A proline in a loop, just ahead of a beta strand, marks this site on the ribosome-associated translation inhibitor RaiA from a Gemmatimonadota bacterium. The site also takes in hydrophobic and acidic strand residues and an arginine-rich helix. The binder is a nanobody. All structures and binding outcomes here are computed, not measured.

Target: MRVQFAARRCSVPDSIRERAEELVGALSRFDGRMSSADVVFEEDKRVQKVEVILHIDGASPVVASAEDGEFRVALDRVVDRAARMLRRARSRASDHKAPSVSSRGDLPE

Starting nanobody: QVQLQESGGGLVQAGGSLRLSCAASGSTSSIRMMGWYRQAPGKEREFVAGINRFGITSYADSVKGRFTISRDNDTVYLQMNSLKPEDTAVYYCAAAQLSGDRDPTQLYYWGQGTQVTVSS

In silico complex, binder last:
Amino acid sequence: MRVQFAARRCSVPDSIRERAEELVGALSRFDGRMSSADVVFEEDKRVQKVEVILHIDGASPVVASAEDGEFRVALDRVVDRAARMLRRARSRASDHKAPSVSSRGDLPE
Amino acid sequence: QVQLQESGGGLVQAGGSLRLSCAASGSTSSIRMMGWYRQAPGKEREFVAGINRFGITSYADSVKGRFTISRDNDTVYLQMNSLKPEDTAVYYCAAAQLSGDRDPTQLYYWGQGTQVTVSS
């Protein structure tokens, strides 16, 4: 899986970038159809934000965001959130043989 | 809520070009990603291209170098060059939205699709 990084209005230490590649790359274990990931680091005043977008063939993309006073904490939090979303999506996929989940089961309609 | 309207599909000869458009309307301020997926008959829907709120683009390997995604406000475009018969599919616009501050809810929106047919 390809991981693409960007930084907006901030510098990201190599150790944080390396951790992000490792942790975000490992998310592919939850869904083998994951083709790529975007990781965006952003600083707004004293708030460090990390956003992850996971592109998945045959499924909706996963978008997760987190913030903290430190990039490392924000990164760990966003990866935990993304992993939870991936596990939830996989559970729904394994249930799709049952009576169809209504298309109204998508929350926005 | 967000509504997506695709346009620009059609029939084109191999080697030709098409430009798809997807206009988003409604509560668009919290959209984090817009993009294109496609589905050929009997196949699973697959990712084609995406652009996030910062303008960072991503492409499937099968279209890299031939397709270009871009955004102008709430409208996303897919310029498709050097089209091949295997690009034939229904192309769907997609948007992903986050709502909430501490534990954001992820919401997904899909257009109705636009047919692209590439003849040899």

Numbering is sequential along each chain, not by an antibody scheme. Each candidate makes substitutions in the parent, the best nanobody so far, and is compared with it.

Does G55E/R102W/P104W compromise recognition of the target?

Result: Yes, predicted recognition is compromised. The parent's CDR3 loop makes a backbone hydrogen bond through Arg102 to target Arg81, which its Pro104 grazes. Two tryptophans may crowd this helix, but the candidate has no reliable pose to check.

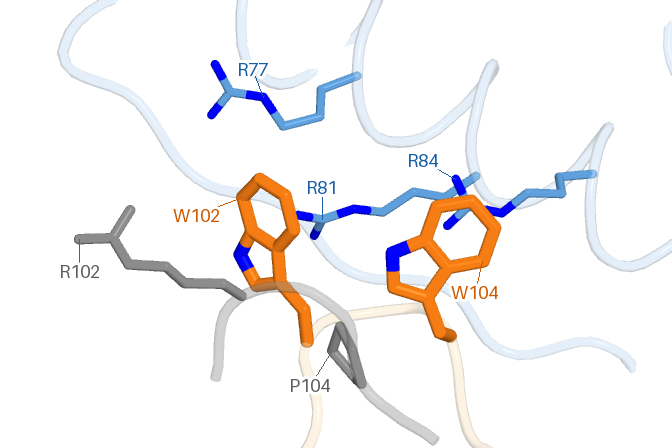
P104W and R102W laid onto the parent's pose, with old side chains gray, new ones orange, and target Arg77, Arg81 and Arg84 blue. Each close-up shows one of several predicted models, with close polar atoms joined by dashes; a bond that most other predictions lack is treated as absent in the text.

In which direction does Q106L/Y108D/Y109F push binding?

Result: Downward, by prediction. The parent's Gln106 and Tyr108 hydrogen-bond to the target backbone at Val63 and Pro61, respectively. Leucine lacks the amide and aspartate the ring, which may explain why no convincing pose emerges.

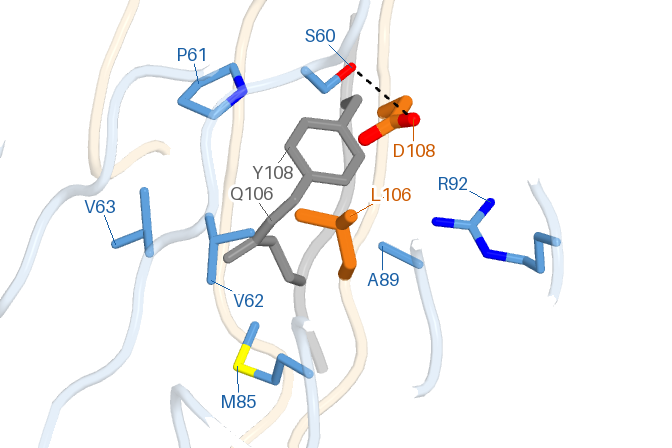
Q106L and Y108D beside target Ser60, Pro61, Val62 and Val63.

Does the S58K/L98S/Y108H candidate gain or lose affinity?

Result: It loses a great deal of predicted affinity. In the parent, Ser58 hydrogen-bonds to target Asp38, Leu98 rests on target Val63, and Tyr108 covers the proline loop. All three contacts could suffer, though the new pose is uncertain.

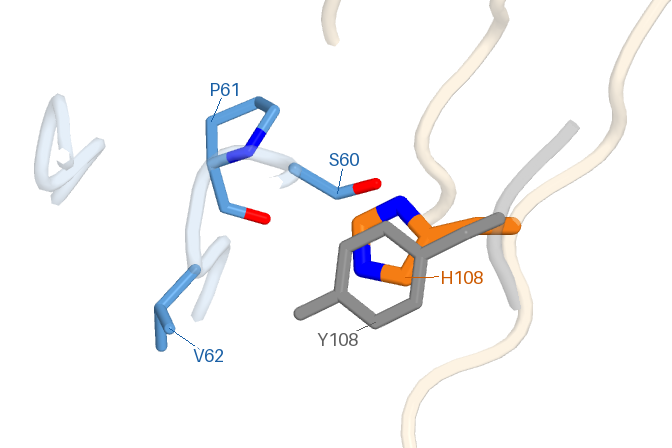
Y108H beside target Ser60, Pro61 and Val62.

How would you characterise the effect of L98F/D103R/Y108E?

Result: Unfavourable: modelled binding suffers. The parent's Asp103 forms a salt bridge with target Arg84, which an arginine would probably repel. Binder position 108 also loses its ring. No dependable pose distinguishes these explanations.

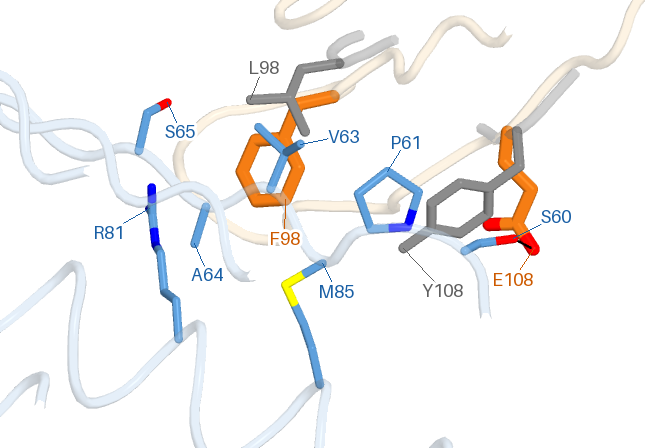
Y108E and L98F near target Ser60, Pro61 and Val63.

Would dropping R53Y/Y108Q from the panel mean missing a better binder?

Result: No, drop it; predicted binding declines. The parent's Arg53, in CDR2, pairs with target Glu42 and Glu51. Tyrosine cannot supply that charge, nor glutamine the aromatic packing of binder Tyr108. The candidate cannot be placed with confidence.

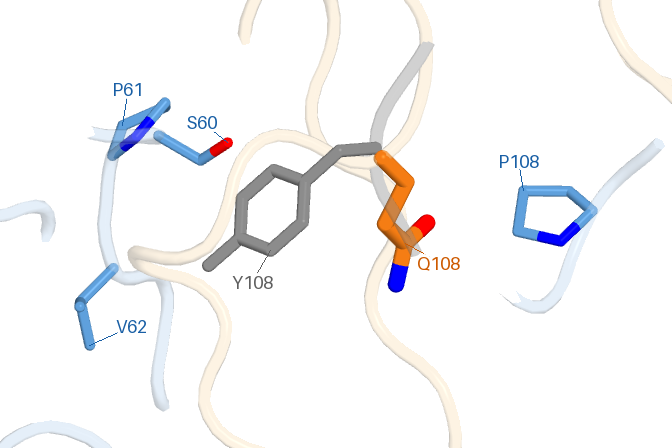
Y108Q laid onto the parent's pose, near target Ser60 and Pro61.

Does S58N/A96Y/L98D compromise recognition?

Result: Yes, computed recognition weakens. Aspartate puts a charge where binder Leu98 meets hydrophobic target Val63, and tyrosine may not fit where binder Ala96 skims target Pro61 and Val63. Without a trustworthy pose, both explanations are tentative.

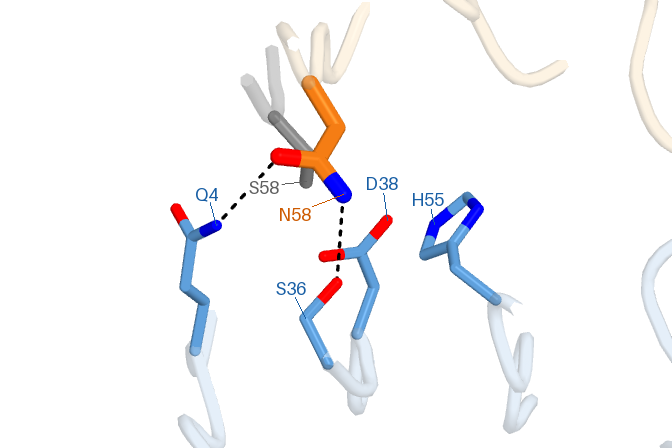
S58N near target Asp38 and His55.

In which direction does F54Y/L107Y push binding?

Result: Upward in the prediction, so this becomes the parent. Binder Tyr54 keeps phenylalanine's packing against target Arg8, Val40 and Glu42 and adds a hydrogen bond to that glutamate. Binder Tyr107 makes no consistent contact, so the hydroxyl at 54 is the likelier cause.

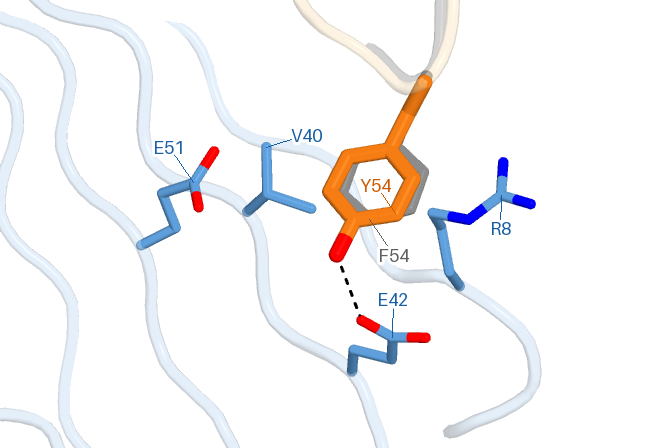
F54Y among target Arg8, Val40, Glu42 and Glu51.

Does R32K/Y54F/Y107I gain or lose affinity?

Result: It loses predicted affinity. Binder Phe54 gives up the hydrogen bond to target Glu42. In CDR1, Lys32 keeps arginine's salt bridge to target Glu51 but lies near the like charge of target Lys49. Either could outweigh the bridge gained between binder Arg53 and target Glu42.

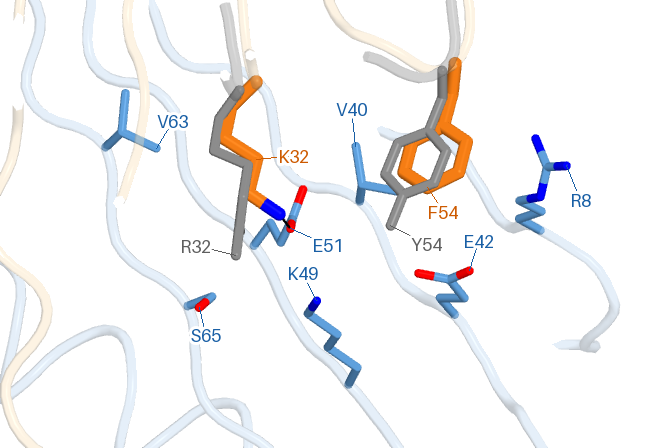
Y54F and R32K near target Glu42, Lys49 and Glu51.

What is the effect of R53Q/Y108W on binding?

Result: Unfavourable: predicted binding suffers. Binder position 53 trades a salt bridge with target Glu51 for a hydrogen bond. Binder Trp108 bonds to target Ser60 but loses tyrosine's hold on target Pro61, suggesting that the two rings are not interchangeable.

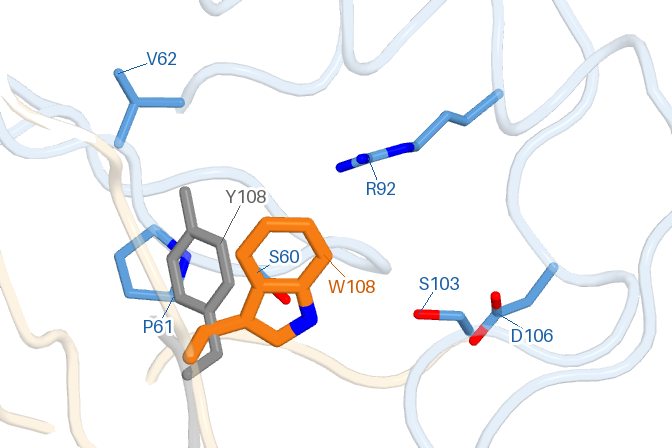
Y108W beside target Ser60, Pro61 and Val62.

Would dropping R53Y/A96V mean missing a better binder?

Result: No, modelled binding declines. Binder Val96 packs against target Pro61 and Val63, which alanine only grazes, but binder Tyr53 forfeits the salt bridge to target Glu51 and finds no replacement. The lost charge pair probably outweighs the added packing.

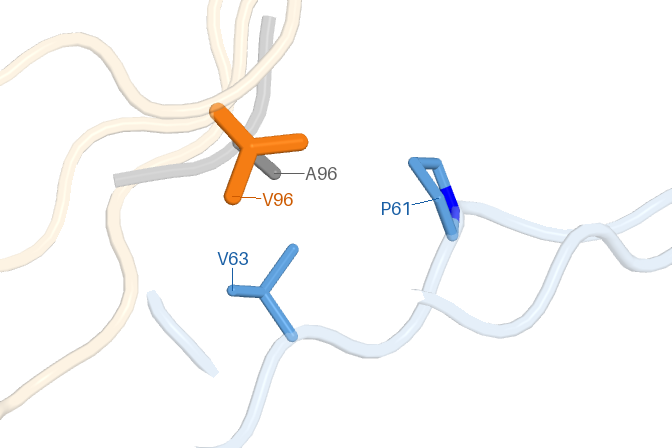
A96V beside target Pro61 and Val63.

Does Y54W/L98F/Y108T compromise recognition?

Result: Yes, predicted recognition is badly compromised. The substitutions remove the binder's tyrosines that bond to target Glu42 and Pro61, and enlarge the side chain resting on target Val63 and Ala64. No reliable pose shows which matters most.

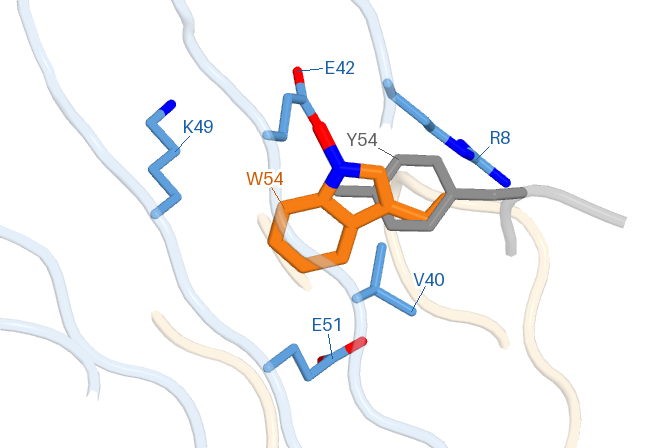
Y54W near target Arg8, Val40 and Glu42.

In which direction does N52F/S99V/T105E push binding?

Result: Sharply upward, by prediction, and all three substitutions carry forward. Binder Phe52 extends asparagine's contact with target Ile53 across a hydrophobic patch including Pro61 and Val63. Binder Glu105 forms salt bridges with target Arg88 and Arg92, where threonine has no lasting contact; binder Val99 remains unengaged. The pose shifts, bringing framework Tyr37 and Phe47 against target Ser60. Both the ring and the charge plausibly contribute.

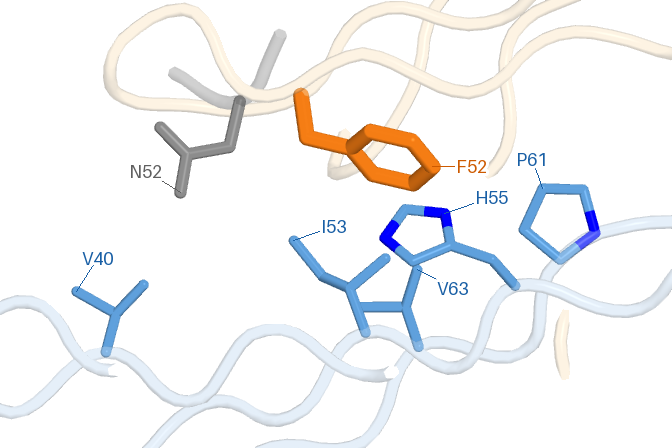
N52F among target Val40, Ile53, His55, Pro61 and Val63.

Does F52N/G100P/Y107I gain or lose affinity?

Result: It loses much of its predicted affinity. Binder Asn52 only brushes target Ile53, and the pose shifts. Isoleucine also loses the contacts that binder Tyr107 now makes with target Ser102 and Ser103. Binder Glu105 is still present, so it apparently cannot compensate.

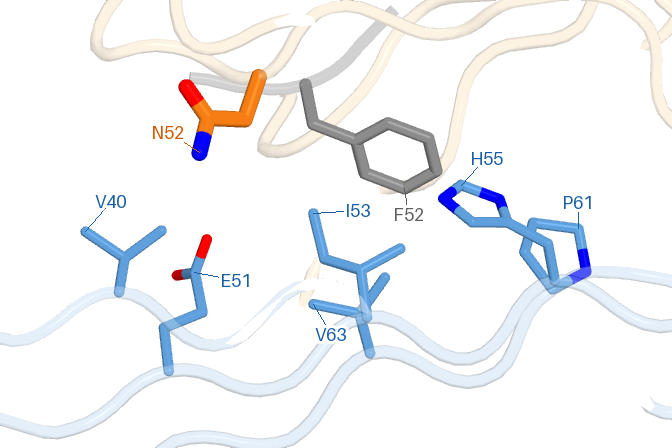
F52N near target Ile53, Pro61 and Val63.

How would you characterise the effect of Q97I/R102D/P104D?

Result: Favourable: predicted binding improves, giving a new parent. Binder Asp102 forms salt bridges with target Arg81 and Arg84, and binder Asp104 with target Arg84 and Arg88, where the old residues offer only backbone bonds and packing. Matching the helix's charge seems to outweigh the bridges that binder Asp103 loses. Binder Ile97 makes no lasting contact.

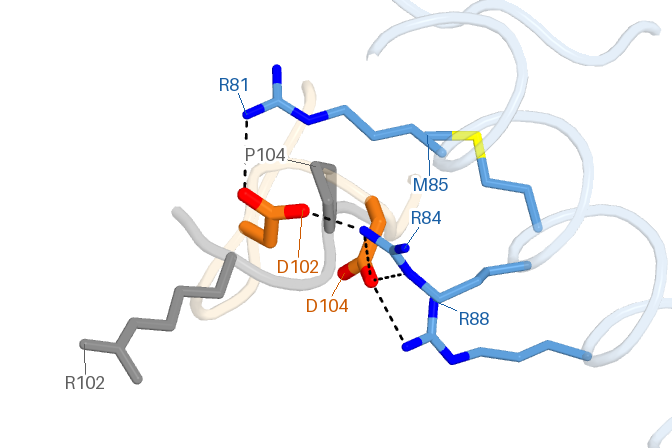
P104D and R102D beside target Arg81, Arg84 and Arg88.

Would I miss a better binder by dropping F52S/S58Q/D103W?

Result: No, computed binding declines. Binder Gln58 keeps the hydrogen bond to target His55, and binder position 103 stays marginal. The likeliest cost is serine's failure to replace phenylalanine against target Ile53 and Pro61.

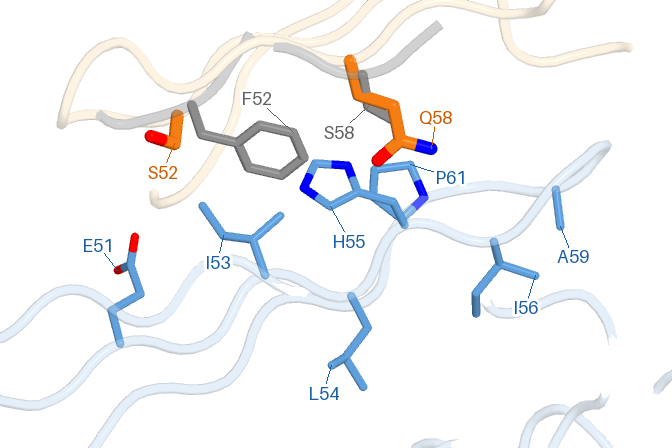
S58Q and F52S near target Ile53, His55 and Pro61.

Does R32M/Y54D/I56L compromise recognition?

Result: Yes, severely in the prediction, leaving no credible pose. Methionine cannot keep binder Arg32's salt bridge to target Glu51, and aspartate would replace the ring of binder Tyr54 with a negative charge near target Glu42.

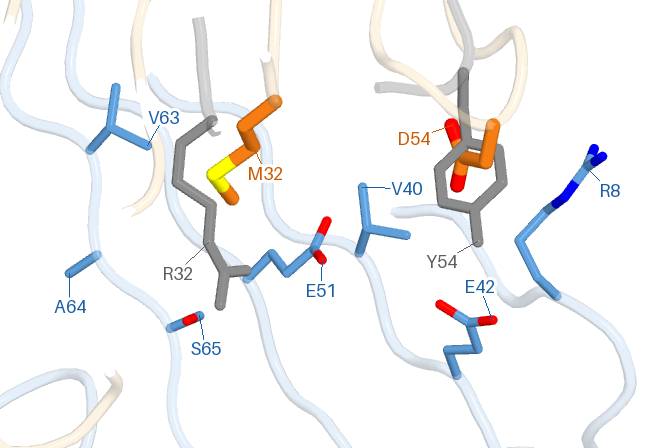
Y54D and R32M near target Glu42 and Glu51.

In which direction does Y54K/I56Y/Y108I push binding?

Result: Sharply downward, as modelled. Binder Lys54 pairs with target Glu42 but leaves target Val40 and approaches target Lys49. Binder Tyr56 bonds to target Asp38, and binder Ile108 packs against the proline loop. These contacts hardly explain so large a loss; the shifted pose may matter more.

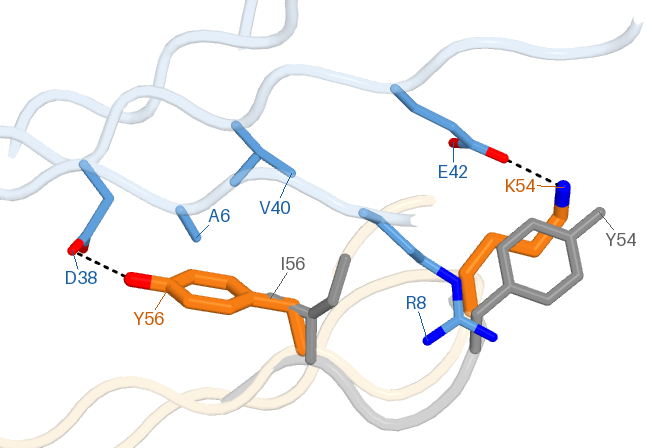
I56Y and Y54K near target Asp38, Val40 and Glu42, with the parent laid onto the new pose.

Does Y54V/V99F/Y108L gain or lose affinity?

Result: It loses predicted affinity heavily. Binder Val54 lacks tyrosine's hydrogen bond to target Glu42 and its packing against target Val40. Binder Leu108 meets target Pro61, but the pose shifts and framework Tyr37 loses its bond to target Ser60. These losses may act together.

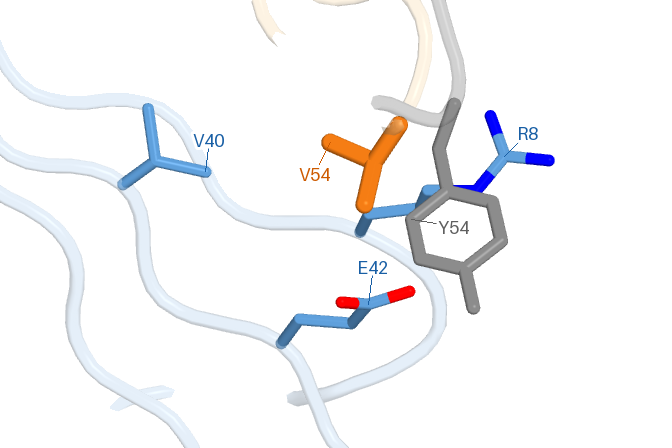
Y54V near target Arg8, Val40 and Glu42, with the parent laid onto the new pose.

The best design carries N52F/F54Y/Q97I/S99V/R102D/P104D/T105E/L107Y. It is predicted to bind far better than the start, with a confidently modelled interface.

Final nanobody: QVQLQESGGGLVQAGGSLRLSCAASGSTSSIRMMGWYRQAPGKEREFVAGIFRYGITSYADSVKGRFTISRDNDTVYLQMNSLKPEDTAVYYCAAAILVGDDDDEQYYYWGQGTQVTVSS

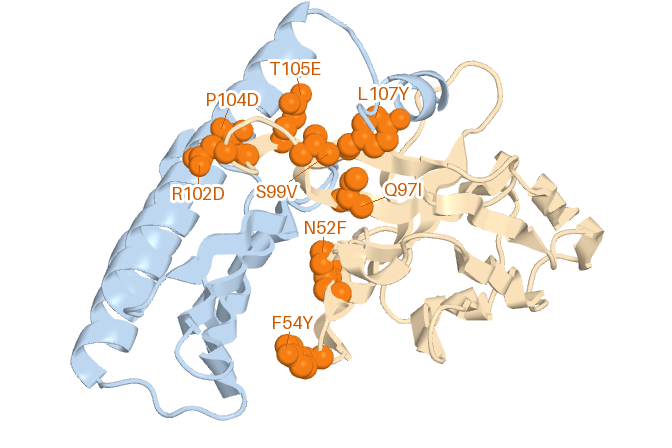
The final complex, with the target pale blue, the binder pale orange and side chains that differ from the start as orange spheres.

What does this target want from a binder? The predictions favour a hydrophobic ring at binder position 52, against target Ile53 and Pro61, and tyrosine at 54, bonding to target Glu42. They favour matched charges: binder Arg32 and Arg53 for target Glu51 and Glu42, and binder Asp102 and Asp104 for the helix arginines. Binder Leu98 and Gln106 cover target Val63, while framework Tyr37 and Phe47 hold the proline loop.

The predictions disfavour small polar residues at binder position 52, charged or small ones at 54, and removal of binder Arg32 or Arg53. Every candidate replacing binder Tyr108 also fares worse, although its final contact is slight. Because the substitutions come in groups, each preference remains an inference.